# Redesigning a nanobody against the phosphohistidine phosphatase SixA

The target, bacterial SixA: MNIYLIRHGKAEPVFPGKKDDERNLTKEGSLIVEASANNWKEFVQDFDHIFTSPFIRAKQTARIISNVFHFQGNIVEDSVLAPGSVTRNIIELANAINGNDIAFIGHQPDMSYHISDFISGKEVNLKFSPSSIAKISFENGAASGKGILMFLLPPALIK

The starting nanobody, a VHH of 120 residues: EVQLAESGGGLVEPGGSLRLSCAASGRTSSIFYMGWGRQAPGKQRELVATIYKSGDTFYVDSVKGRFTISRDNAKNTVYLQMNSLKPEDTAVYYCNALAILSPRFIEESWGQGTQVTVSS

The site on SixA spans strand residues His49 and Phe51, a stretch from Val76 to Val80, and a helix carrying Arg88, Asn89, Glu92, Leu93, Ala96 and Ile97. Asp48 and Asn98 lie in adjoining loops. Numbering is sequential along each chain and follows no antibody scheme.

Every structure and binding effect described here is predicted by computation, and none is measured in the laboratory. Each step mutates the incumbent, the best design so far, and is compared with it.

## Step 1: Arg104→Lys

We begin in the nanobody's CDR3 with Arg104→Lys. The starting design cannot be placed reliably on SixA, so the arginine has no contacts we can name.

Predicted affinity rises, and this variant becomes the incumbent. The complex now takes a definite shape, with Lys104 forming a salt bridge to the target's Asp48. Arginine is also positive, so charge alone cannot explain the gain; lysine's slimmer end may fit more easily.

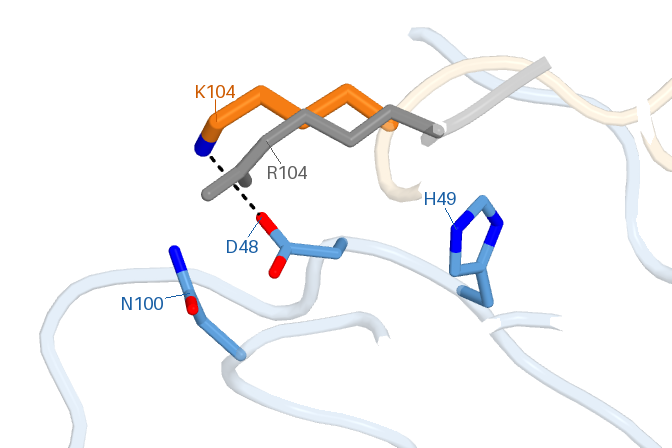
Arg104→Lys beside SixA's Asp48, His49 and Asn100, with the old side chain in gray, the new one in orange and target residues in blue. Dashes in these pictures mark polar contacts in a single prediction; a bond that most other predictions lack is treated as absent in the text.

## Step 2: Phe32→Asn

In CDR1, Phe32 lies against Glu92, Leu93 and Ala96 on the target helix. With Phe32→Asn, computed binding goes down sharply, and the model no longer settles on a position for the nanobody. A small polar amide is probably a poor cover for the nonpolar surface of Leu93 and Ala96.

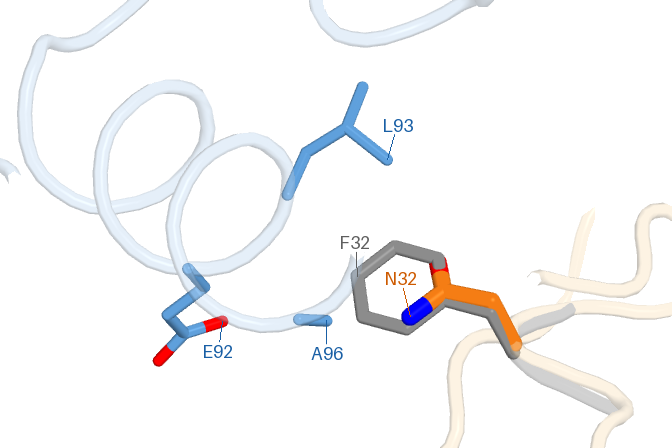
Phe32→Asn, laid onto the earlier design's pose, with SixA's Glu92, Leu93 and Ala96.

## Step 3: Pro103→Glu

Pro103→Glu alters a CDR3 residue whose backbone hydrogen-bonds to the target's His49. Predicted affinity is much lower, and the binding geometry becomes uncertain. Glutamate has the same backbone carbonyl to offer, so I suspect the loss is proline's rigidity, which could hold the loop in shape for that bond. The added negative charge may also hurt.

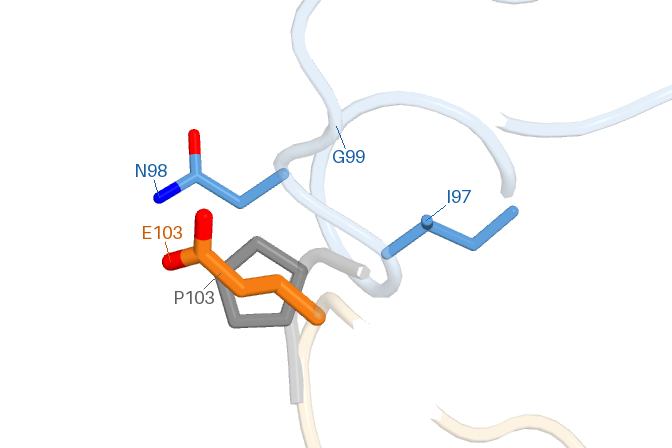
Pro103→Glu with SixA's Ile97, Asn98 and Gly99.

## Step 4: Tyr52→Ser

Tyr52, in CDR2, hydrogen-bonds to the target's Asp78 and to the backbone of Val80, and also rests against Val80. On making Tyr52→Ser, predicted affinity falls steeply and no dependable complex emerges. Serine keeps a hydroxyl, but it is presumably too short to reach the same partners, and it has no ring to lay on the valine.

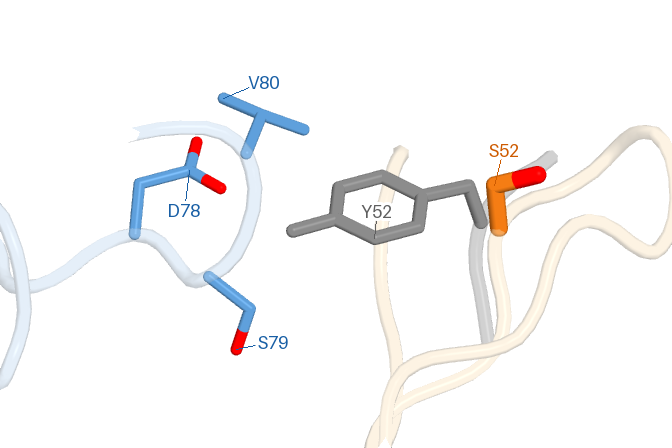
Tyr52→Ser, superimposed on the earlier design's pose, with SixA's Asp78, Ser79 and Val80.

## Step 5: Ile100→Val

Ile100→Val trims one carbon from a CDR3 side chain that sits on the target's Ala96 and Ile97. Computed binding goes down, and the nanobody's placement is no longer trustworthy. That so small a change matters suggests a close hydrophobic fit that needs isoleucine's full length.

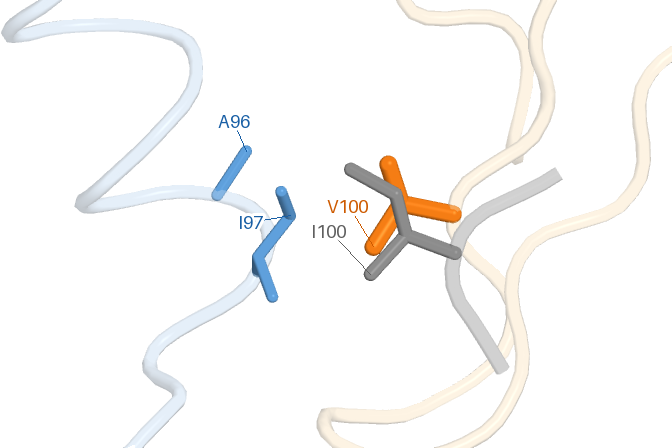
Ile100→Val with SixA's Ala96 and Ile97.

## Step 6: Ser102→Tyr

Ser102 of CDR3 only grazes the target's Ile97. After Ser102→Tyr, predicted affinity is lower, with no well-defined complex to inspect. The serine's faint contact does not explain this, though a bulky ring just ahead of Pro103 might disturb the loop.

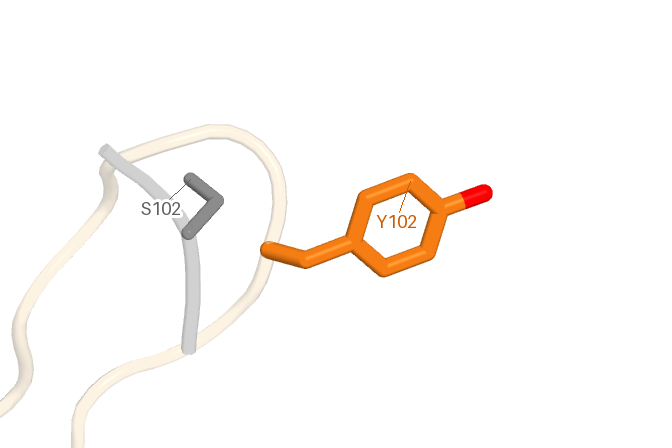
Ser102→Tyr, with no SixA residue close enough to be drawn.

## Step 7: Thr50→Asn and Glu108→Ser

Thr50→Asn changes a CDR2 residue that hydrogen-bonds to the target's Ser79, while Glu108→Ser changes a CDR3 residue that brushes Val76 and Glu77.

Together they make predicted affinity fall a long way, and the pose becomes unreliable. Asparagine may fit poorly where threonine sat, or serine may offer too little beside Val76. The two effects cannot be separated.

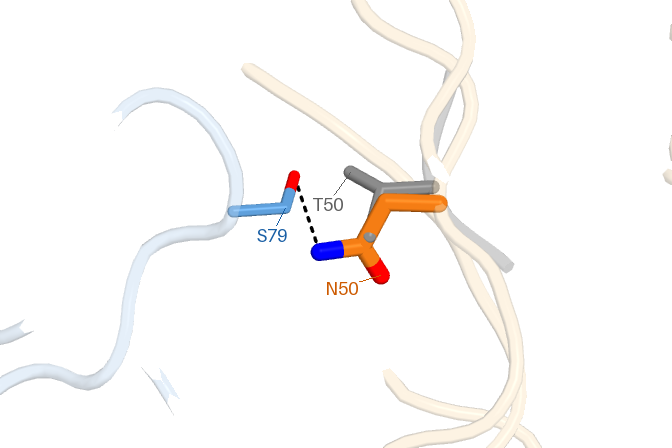
Thr50→Asn with SixA's Ser79.

## Step 8: Tyr52→Met

Tyr52→Met returns to the tyrosine that bonds to the target's Asp78 and Val80 backbone. Computed binding goes down, though less than with serine, and the model is again unsure where the nanobody sits. Methionine could supply some nonpolar contact with Val80 but cannot stand in for the hydroxyl. The position seems to need both bulk and hydrogen bonding.

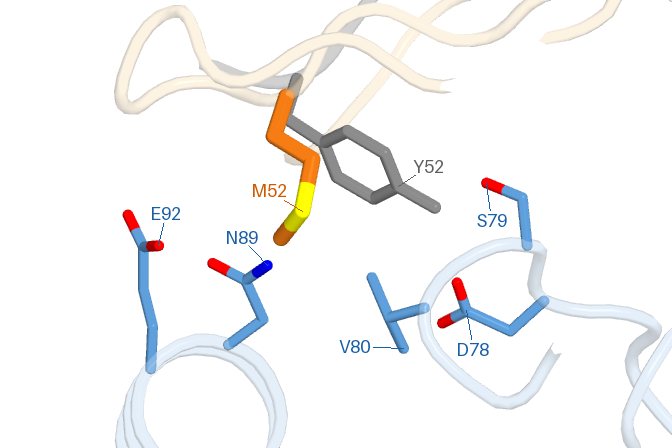
Tyr52→Met with SixA's Asp78, Ser79, Val80, Asn89 and Glu92.

## Step 9: Lys104→Leu

The incumbent's Lys104 pairs with the target's Asp48. With Lys104→Leu, predicted affinity falls and the docking loses its definition. Leucine cannot form a salt bridge, which is the likely cost. Of the three residues seen here, lysine does best, perhaps by combining a positive charge with a suitable shape.

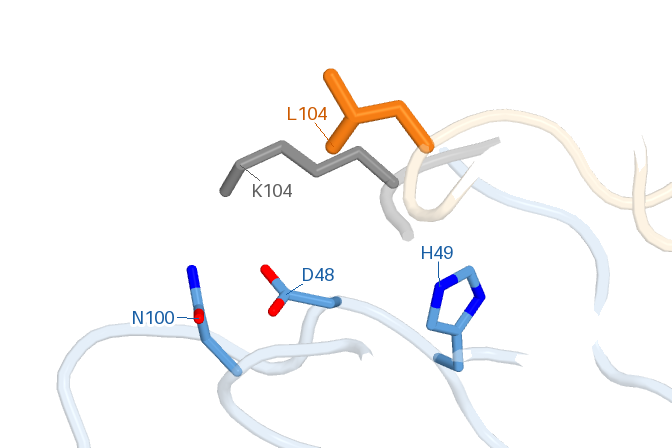
Lys104→Leu with SixA's Asp48, His49 and Asn100.

## Step 10: Tyr33→Leu

Tyr33 in CDR1 hydrogen-bonds to the backbone of the target's Glu77. Tyr33→Leu leaves predicted affinity about the same, so the incumbent stays.

Leu33 makes only glancing contact with Asp78 and Leu93, and the pose shifts. The nanobody's Phe32 trades Glu92 and Leu93 for Ile97, and its Tyr52 picks up Glu92 and Leu93. Its framework Glu46 also moves away from the like-charged Asp21 of SixA. These adjustments may offset the lost hydrogen bond, or that bond may be worth little.

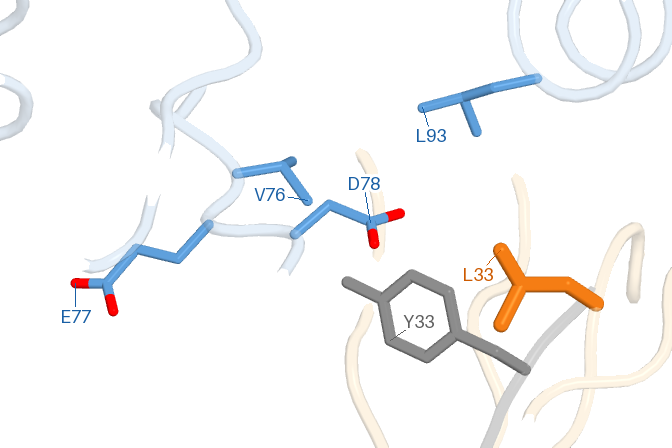
Tyr33→Leu with SixA's Val76, Glu77, Asp78 and Leu93.

## Step 11: Tyr52→Leu and Phe58→Ala

Tyr52→Leu and Phe58→Ala replace both a ring that meets the target's Asp78 and Val80 and a CDR2 neighbor that lies over Ser79 and Ala82.

Predicted affinity is far lower, and no credible pose remains. This agrees with the earlier losses at position 52, since leucine also lacks the hydroxyl, but the alanine's share is unknown.

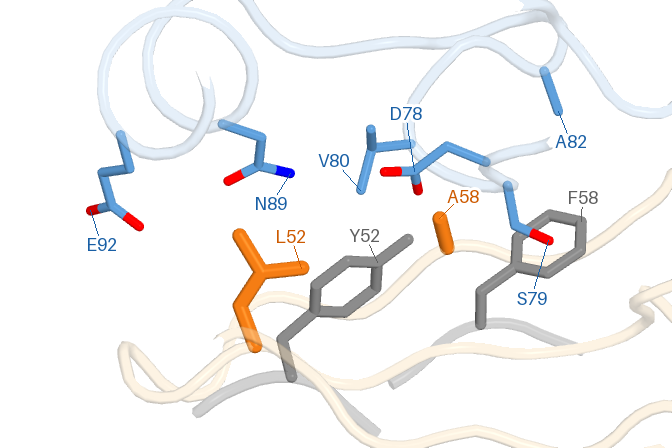
Tyr52→Leu and Phe58→Ala with SixA's Asp78, Ser79, Val80, Ala82, Asn89 and Glu92.

## Step 12: Phe32→Leu and Asp56→Leu

Phe32→Leu changes the ring lying on the target's Glu92, Leu93 and Ala96. Asp56→Leu, in CDR2, changes a carboxylate that forms a salt bridge with Arg88 but also sits near the negative Glu92.

Computed binding is essentially unchanged, and neither mutation is kept. Leu32 just skims Leu93 and Ala96, Leu56 rests on Asn89, and the nanobody's Thr50 loses its bond to Ser79. Removing Asp56 gives up an attraction and a repulsion together, which may roughly cancel. Leucine at 32 keeps some of the nonpolar character that asparagine lacks, although the pairing could conceal a cost.

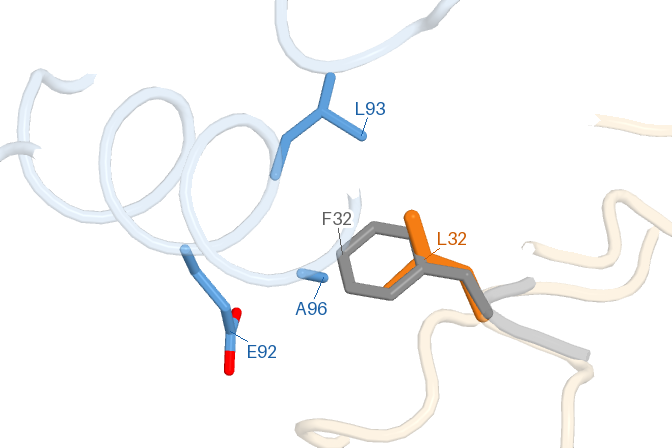
Phe32→Leu with SixA's Glu92, Leu93 and Ala96.

## Step 13: Phe58→His

Phe58→His alters the CDR2 ring that covers the target's Ser79 and Ala82. Predicted affinity rises substantially, making this the new incumbent.

His58 lies against Val80 instead. A smaller, more polar ring may suit this partly polar edge of the site, though the contacts alone hardly account for so large a gain. The nanobody's Thr50 again loses its hydrogen bond to Ser79, so that bond appears dispensable.

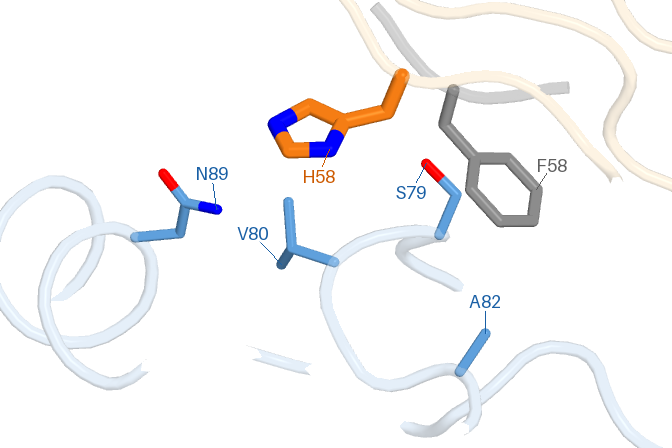
Phe58→His with SixA's Ser79, Val80, Ala82 and Asn89.

## Step 14: Ile106→Asn and Glu108→His

In CDR3, Ile106 nestles among the target's His49, Phe51 and Ile97, while Glu108 lightly meets Val76 and Glu77. The mutations are Ile106→Asn and Glu108→His.

Computed binding goes down heavily, and the model cannot place the nanobody with any assurance. A polar amide in that largely hydrophobic patch is the likelier cause, but the histidine may contribute too.

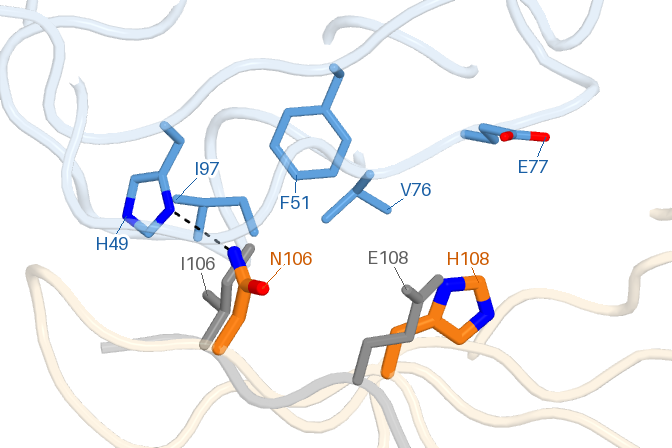
Ile106→Asn and Glu108→His with SixA's His49, Phe51, Val76, Glu77 and Ile97.

## Step 15: Phe105→Asp

Phe105, also in CDR3, has only marginal contact with the target's His49. Under Phe105→Asp, predicted affinity is much lower.

Asp105 remains at the fringe of His49. Elsewhere the nanobody's Tyr33 and Thr50 regain hydrogen bonds to the Glu77 backbone and Ser79, and His58 reaches Ser79, while Pro103 leaves Asn98. These changes do not explain so large a drop. The phenylalanine may support the loop's shape, or a negative charge may be unwelcome in the segment facing the target's Asp48.

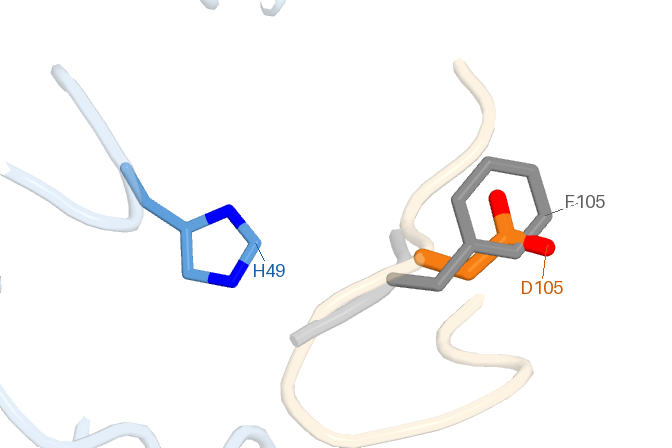
Phe105→Asp with SixA's His49.

## Step 16: Phe32→Tyr

Phe32→Tyr adds a hydroxyl to the ring that contacts the target's Glu92, Leu93 and Ala96. Computed binding goes up, and the mutation joins Lys104 and His58 in the incumbent.

Tyr32 still lies on Leu93 and Ala96 and now hydrogen-bonds to the Leu93 backbone. Read alongside asparagine and leucine, this suggests that nonpolar coverage comes first here, and that a polar group helps when the ring is retained.

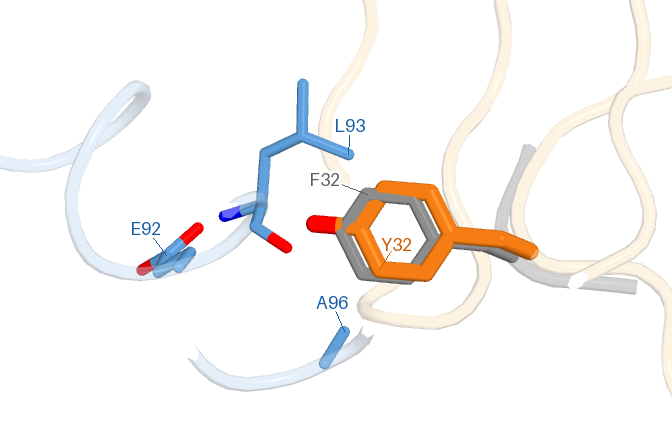
Phe32→Tyr with SixA's Glu92, Leu93 and Ala96.

## Step 17: Tyr33→Arg and Glu108→Val

In the present incumbent, Tyr33 only skirts the target's Val76, Glu77 and Asp78, and Glu108 is in loose contact with Ile75, Val76 and Glu77. We now have Tyr33→Arg with Glu108→Val.

Predicted affinity is far higher, and both mutations are carried forward. Arg33 hydrogen-bonds to the Glu77 backbone, lies along Asp78 and forms a salt bridge with it. Val108 sits against Val76. The nanobody's Gln44 loses a hydrogen bond to Lys59, and its Leu98 loses contact with Phe51 and Val76.

Both mutations plausibly suit this acidic stretch: one brings a positive charge, and the other swaps a negative charge for a small hydrophobe. Neither is tested alone, so the credit belongs to the pair.

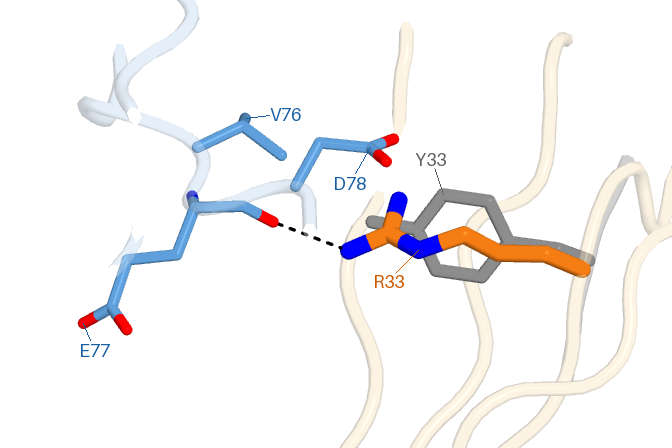
Tyr33→Arg with SixA's Val76, Glu77 and Asp78.

## The resulting design

The best design overall is the one from step 17: EVQLAESGGGLVEPGGSLRLSCAASGRTSSIYRMGWGRQAPGKQRELVATIYKSGDTHYVDSVKGRFTISRDNAKNTVYLQMNSLKPEDTAVYYCNALAILSPKFIEVSWGQGTQVTVSS

It carries Phe32→Tyr, Tyr33→Arg, Phe58→His, Arg104→Lys and Glu108→Val. Its predicted affinity is far higher than that of the starting nanobody, and its interface is modelled with confidence. The salt bridge from Lys104 to the target's Asp48 is no longer evident in this model, so the lysine's role remains uncertain.

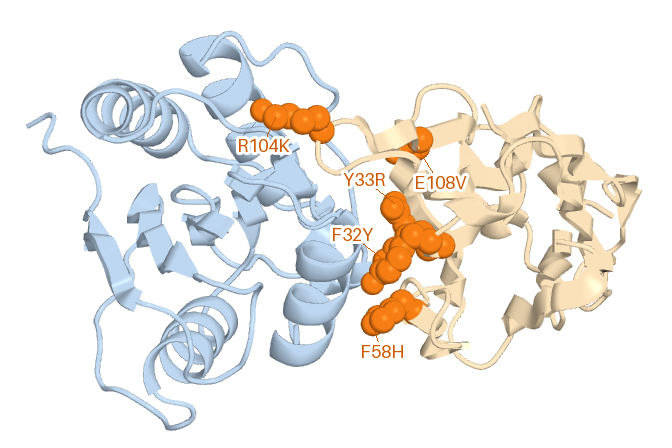
The whole final complex, with SixA in pale blue, the nanobody in pale orange and the side chains that differ from the start as orange spheres.

## What SixA wants from a binder

The predictions favor nonpolar coverage of the target's helix and adjacent strand. Tyr32 covers Leu93 and Ala96 while bonding to the backbone, Ile100 fits against Ala96 and Ile97, and Ile106 meets His49, Phe51 and Ile97. Around these CDR3 isoleucines, they favor keeping Ser102, Pro103, Lys104 and Phe105, even where direct contact is slight.

Along the target's Val76 to Val80, they favor Tyr52 for its ring and its hydrogen bond to Asp78, and the compact ring of His58 against Val80. They also favor the combination of positive Arg33 at Asp78 and hydrophobic Val108 at Val76. The nanobody's Glu46 and Asp56 remain near like charges, the target's Asp21 and Glu92, but no step isolates either one.

The changes to avoid, on these predictions, are a small polar residue at 32 and probably at 106, a shorter side chain at 100, a bulky ring at 102, loss of the tyrosine at 52 or the lysine at 104, and acidic residues at 103 or 105.